# Fitting a minibinder to a YdaT domain protein

The surface covered by this binder is mostly helical, with nonpolar patches, charged side chains and a loop that carries a tryptophan. It belongs to the target, a bacterial toxin YdaT domain-containing protein from Burkholderiales.

Target sequence: MRNGSQKTLIGLVREHVNACRKALQWSREAVADVIVEAHERIDGPATTGIRFEPKTTDTFTRAKVNADRIFRWLDDDSKDNNLLPANFLPSVLAGLPVEERIALLNDILAPLGLTVRRLDGDTHETQSATKHLVAIAREVAEAQSAVANLIDGATLPELQRAERELAEAERAITQAREDVAAQLNSSLRVVA

Starting binder, 63 residues: DDEDEEDLADREMTEEEFRAFQRMKRLAREEYRENGIEGDEPTPAWYFSEETRELYERLLRGE

Structure prediction before any mutation:
Amino acid sequence: MRNGSQKTLIGLVREHVNACRKALQWSREAVADVIVEAHERIDGPATTGIRFEPKTTDTFTRAKVNADRIFRWLDDDSKDNNLLPANFLPSVLAGLPVEERIALLNDILAPLGLTVRRLDGDTHETQSATKHLVAIAREVAEAQSAVANLIDGATLPELQRAERELAEAERAITQAREDVAAQLNSSLRVVA
Amino acid sequence: DDEDEEDLADREMTEEEFRAFQRMKRLAREEYRENGIEGDEPTPAWYFSEETRELYERLLRGE
């Protein structure tokens, strides 16, 4: 977290880059490598003039130099005037997972009264298969536990809990099925 | 902070660890395409399988 408690644009970018890389225990070199690849993928060197260590440099040496450069750009707490170039921001965004990209942009834009969402959908794209998988796994496990308590006879509270937990599992499965169906329908329309 | 001395996020990466990361990225890209996921997700390394992540973590530990 930046000293002084106020969050700048660069501070927000640094926080989000660090949050997603630390969640996977990625080093600074690892995430910088991904960001440099994103920069090249979006034609960043040609459009911005920002060029990193040439690919003829030893790969590990290149990774360390590029990481030092990127993370110096992200450090706006020092008196160093080497701050993140505006034209590199799209490359950082392109290097982040889409969920973190959206979260970062929302943090930047929320004080301005704006929000963003992914272009290729809203509820179906934001309710990813991962969210459905987690919800199904959790609710089915709770339903299994509740039903297991009925095997040797059941009290009224146990029956009530089992009915409730089975209903919750059913809802999770139904929500996932509906989202898959909506995505299928949307994909067919785009093709047509 | 030094809550986790094995936290790669807080130290410099060794060359062997970087090589392991590069292998993980290649495996993730191959898994992405083999599983029929359409489009080039810009950064498939964020979305690798649990098996690929576990292999990467073992390589980081020197196993």

All structures and binding outcomes here are computed predictions, not laboratory measurements. Each step mutates the running best, initially the starting binder, and is compared with it.

## Around target Trp26

Step 1. Binder Phe21, in the second helix, rests against target Trp26, Ala30 and Val34. Would swapping the running best for the Phe21Trp variant improve binding?

Prediction: No, a setback. Tryptophan keeps those partners and hydrogen-bonds to target Asp33, but binder Met24 loses target Trp26. The larger ring may crowd its neighbours.

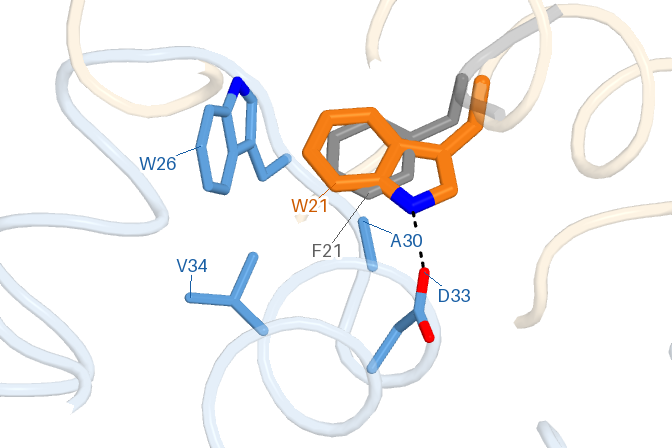
Phe21Trp, with the old side chain gray, the new one orange, and target Trp26, Ala30, Asp33 and Val34 blue. Only one of the repeated predictions is pictured each time, with dashes for its possible hydrogen bonds; some don't hold up in repeat predictions, and the text doesn't count them.

Step 2. Binder Trp46, in a loop, nestles among target residues including Cys20, Leu24, Trp26, Val31 and Pro97. Does Trp46Gln improve or worsen binding?

Prediction: Worsens it. Glutamine finds no lasting contact, and the binder shifts. A smaller, polar side chain probably suits this greasy patch poorly.

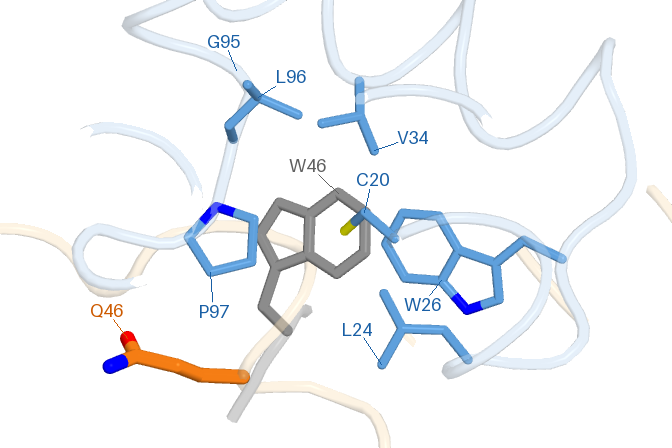
Trp46Gln beside target Cys20, Leu24, Trp26 and Pro97.

Step 3. Binder Pro44, in the same loop, has no consistent contact with the target. What does Pro44Ala do to the strength of the complex?

Prediction: Strengthens it, and this variant becomes the running best. The binder repositions, with Ala44 against target Gly95, Leu96 and Pro97. Removing proline's backbone constraint may let the loop settle there.

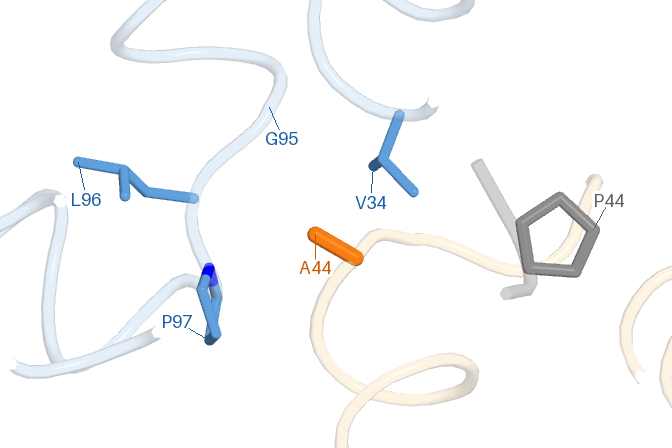
Pro44Ala near target Gly95, Leu96 and Pro97, with the old binder laid onto the new pose.

Step 4. Binder Met24, in the second helix, leans on target Trp26. Would Met24Gly give us a better binder?

Prediction: No, a worse one. The contact disappears, the binder moves, and its Phe48 loses target Val31. Glycine offers no side chain for packing and may also loosen the helix.

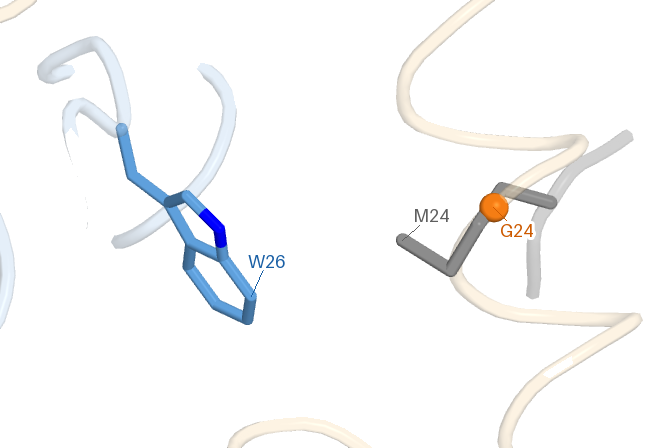
Met24Gly beside target Trp26.

## Along target Val34 and Glu37

Step 5. Binder Arg29, also in the second helix, forms a salt bridge with target Glu37. Does Arg29Lys help or hurt binding?

Prediction: Neither; it looks neutral, so Arg29 stays. Lysine makes the same bridge, suggesting that either positive side chain serves.

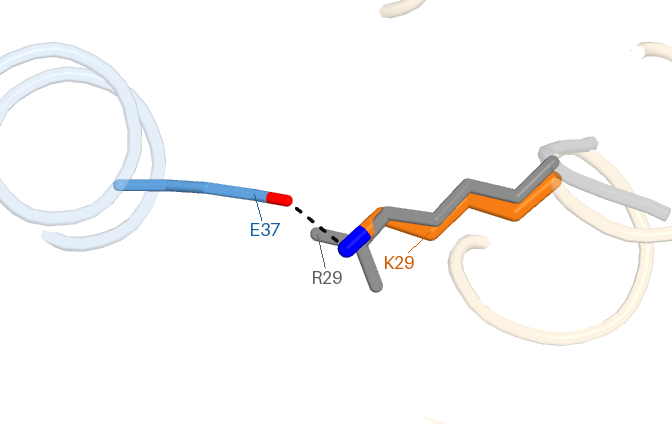
Arg29Lys near target Glu37, with the old binder laid onto the new pose.

Step 6. Binder loop residue Tyr47 lies against target Val34. How does Tyr47Pro affect the complex?

Prediction: Weakens it greatly. The pose changes, and proline meets target Leu24 and Trp26 instead. Losing the aromatic ring while restricting the backbone probably reshapes the loop.

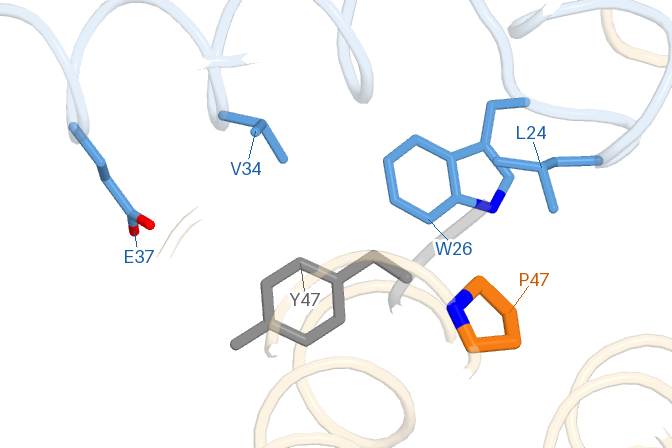
Tyr47Pro with target Leu24, Trp26, Val34 and Glu37.

## The patch around target Phe60

Step 7. On the binder's second helix, Phe18 covers target Thr59, Phe60 and Ala63, while Phe21 meets target Trp26, Ala30 and Asp33. Would Phe18Val + Phe21Val improve on the running best?

Prediction: No, a large setback. No reliable bound arrangement emerges. Valines probably fill these spaces poorly and are less favorable in helices, though the two mutations cannot be judged separately.

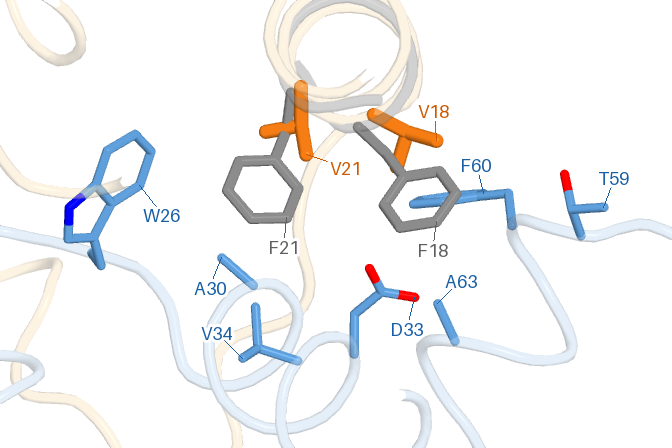
Phe18Val + Phe21Val laid onto the earlier pose, near target Trp26, Ala30, Phe60 and Ala63.

Step 8. Binder Phe18, against target Thr59, Phe60 and Ala63, now changes alone. Does Phe18Lys improve or worsen binding?

Prediction: Worsens it severely. The binder again cannot be placed with confidence. A flexible, charged chain seems a poor substitute for a ring on this largely nonpolar patch.

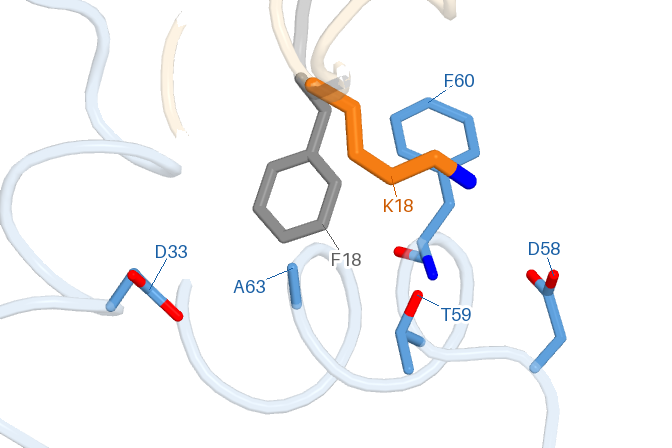
Phe18Lys laid onto the earlier pose, near target Thr59, Phe60 and Ala63.

## Across the binder's helices

Step 9. Binder Asp10, in the first helix, pairs with target Arg21 and Arg28. Binder Arg53, in the third, touches target Trp26 and hydrogen-bonds to the backbone of target Leu24 and Gln25. What does Asp10Ser + Arg53Glu do to the complex?

Prediction: Weakens it sharply. Neither new residue holds a contact, and the binder shifts. Serine lacks the charge for salt bridges, and glutamate cannot donate hydrogen bonds to backbone carbonyls; either loss could be responsible.

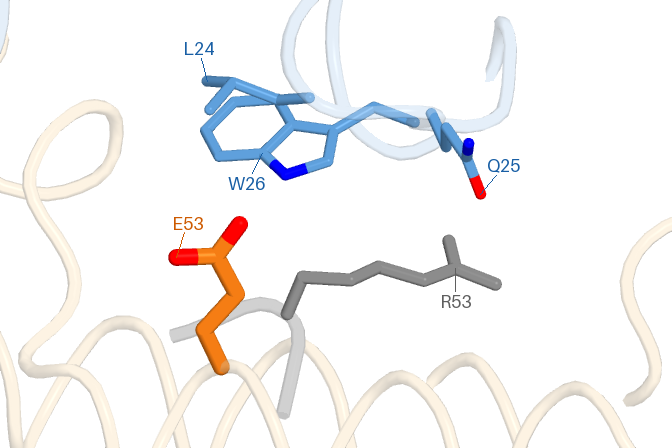
Arg53Glu beside target Leu24, Gln25 and Trp26.

Step 10. Binder Phe18 sits on the target's Phe60 patch, while Asn35, at the far end of the same helix, only grazes target Arg138. Would Phe18Trp + Asn35Leu make a better binder?

Prediction: Yes, an improvement, and both mutations carry forward. In a shifted pose, Trp18 keeps the patch, reaches target Asp33 and hydrogen-bonds to target Thr59. Leu35 meets target Leu133, Val134 and Ala137. Broader nonpolar packing plausibly helps, but neither mutation can take the credit alone.

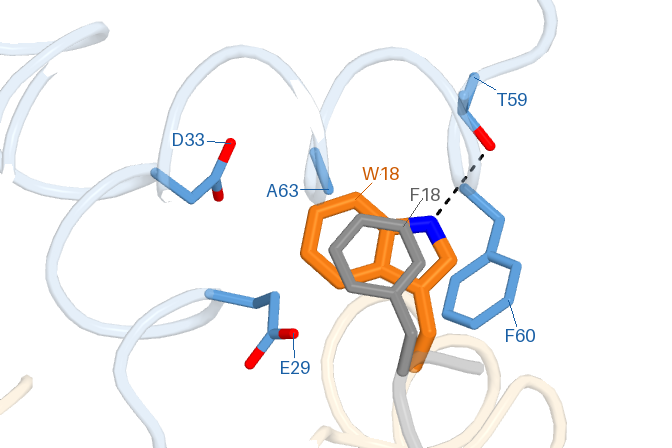
Phe18Trp with target Asp33, Thr59, Phe60 and Ala63.

## The rings surrounding target Trp26

Step 11. Binder Phe21 touches target Trp26, Ala30 and Asp33, and binder loop residue Phe48 touches target Cys20, Trp26, Val31 and Pro97. Does Phe21Val + Phe48Tyr help or hurt binding?

Prediction: Hurts it badly. Val21 only brushes target Ala30, and Tyr48 trades target Val31 for Leu24. The cause could be lost packing, a hydroxyl in nonpolar surroundings, or both.

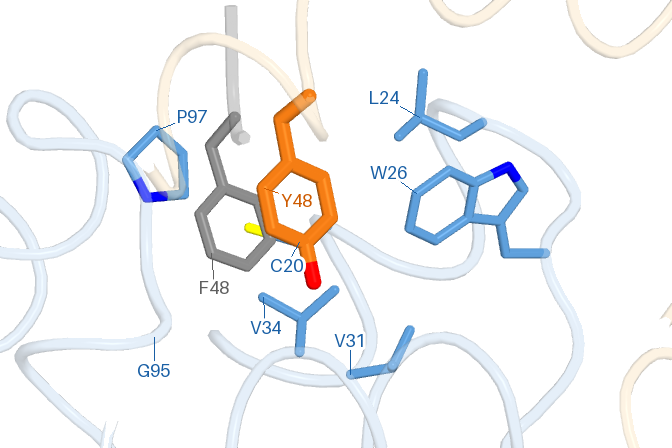
Phe48Tyr among target Cys20, Leu24, Trp26, Val31 and Pro97.

Step 12. Binder Phe21, with those same partners, now changes alone. What does Phe21Leu do to the strength of the complex?

Prediction: Weakens it. Leucine retains target Trp26 and Ala30 but loses Asp33. Since tryptophan also falls short, this site seems to prefer phenylalanine's size and shape.

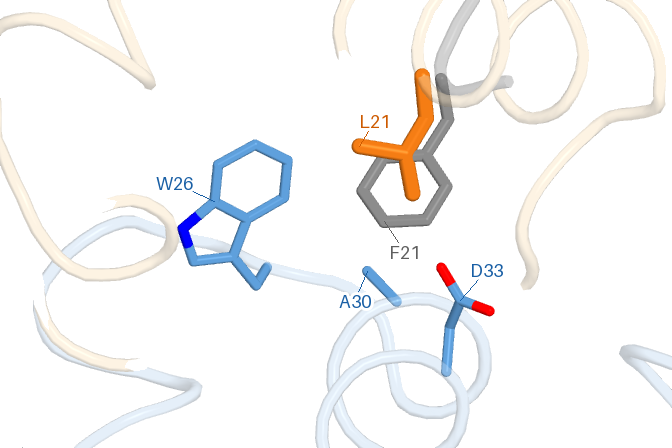
Phe21Leu with target Trp26, Ala30 and Asp33.

Step 13. Binder Tyr56, in the third helix, also presses against target Trp26. Would switching to Tyr56Ile improve binding?

Prediction: No, a major setback. The binder's placement becomes uncertain. The ring may help enclose target Trp26 or support the binder's own fold in a way that isoleucine cannot.

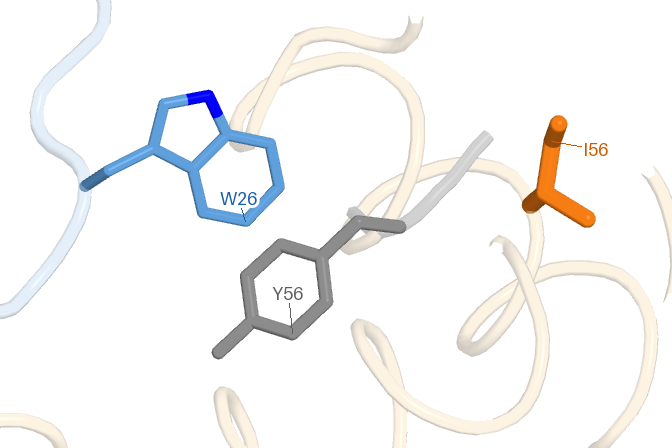
Tyr56Ile laid onto the earlier pose, beside target Trp26.

## Between target Glu29 and Phe60

Step 14. Binder Trp18 covers target Asp33, Thr59, Phe60 and Ala63, with a hydrogen bond to Thr59. Does Trp18Tyr improve or worsen binding?

Prediction: Worsens it. Tyrosine hydrogen-bonds to the backbone of target Thr59 and keeps most of the packing, but misses Asp33. Tryptophan's broader ring probably covers the patch better.

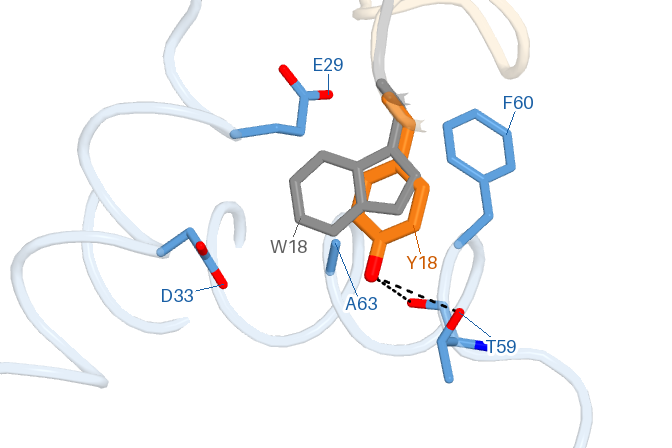
Trp18Tyr with target Asp33, Thr59, Phe60 and Ala63.

Step 15. Binder Met13, in the loop before the second helix, lies along target Ser27 and Glu29. How does Met13Gln affect the complex?

Prediction: Weakens it greatly. Glutamine keeps both partners and even adds a hydrogen bond to target Ser27, so the contacts do not explain the result. Burying a polar amide may be costly.

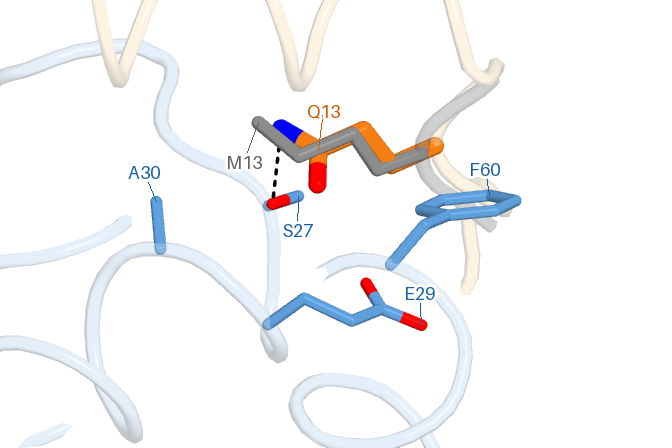
Met13Gln near target Ser27, Glu29, Ala30 and Phe60.

Step 16. Next along that loop, binder Thr14 scarcely reaches target Phe60. Would Thr14Leu improve on the running best?

Prediction: No, a large setback. Leucine's contact is just as marginal, while the binder shifts and loses salt bridges to target Arg21 and Lys64. Threonine may cap the start of the second helix, which leucine's side chain cannot do.

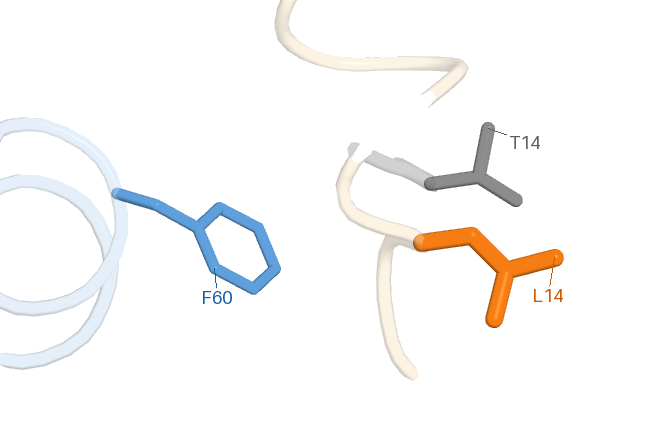
Thr14Leu near target Phe60.

## The loop after the binder's second helix

Step 17. Binder Glu41 has no regular partner on the target. Does Glu41Pro help or hurt binding?

Prediction: Helps it, and the mutation is kept. Proline has no regular partner either, so contacts offer no explanation. It may stiffen the loop in a useful shape, or remove an unfavorable charge.

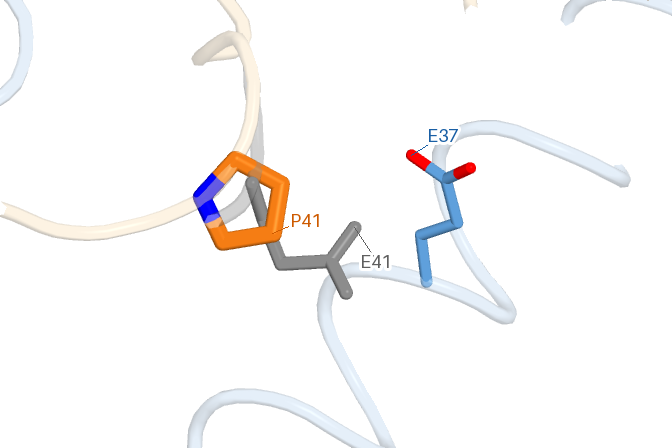
Glu41Pro with target Glu37.

## What this target wants from a binder

The overall best design carries Phe18Trp + Asn35Leu + Glu41Pro + Pro44Ala. It is predicted to bind far better than the start, with a confidently modelled interface.

Final sequence: DDEDEEDLADREMTEEEWRAFQRMKRLAREEYRELGIEGDPPTAAWYFSEETRELYERLLRGE

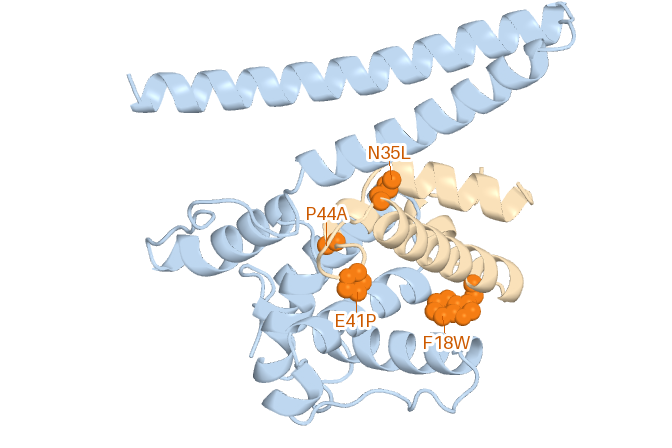
The whole final complex, with the target pale blue, the binder pale orange, and side chains that differ from the start as orange spheres.

The predictions favor surrounding target Trp26 with binder Phe21, Met24, Phe48, Arg53 and Tyr56, and covering the target's Phe60 patch with an aromatic ring at binder position 18. Fit appears to matter more than bulk: phenylalanine beats both tryptophan and leucine at 21, whereas tryptophan beats tyrosine at 18. Binder Leu35, tested only alongside Trp18, extends the nonpolar contact to the target helix bearing Leu133.

In the binder's loops, the predictions favor Met13, Thr14, Pro41, Tyr47 and a small Ala44 against target Gly95 to Pro97. The favored design also pairs opposite charges: binder Asp10 meets target Arg21, and either arginine or lysine at binder position 29 serves target Glu37.

The changes to avoid, by these predictions, are trimming the interface's aromatic rings to aliphatic side chains and putting polar or charged groups where nonpolar ones pack. A new hydrogen bond alone is no assurance of better predicted binding, and loop residues with little or no target contact can still change the outcome.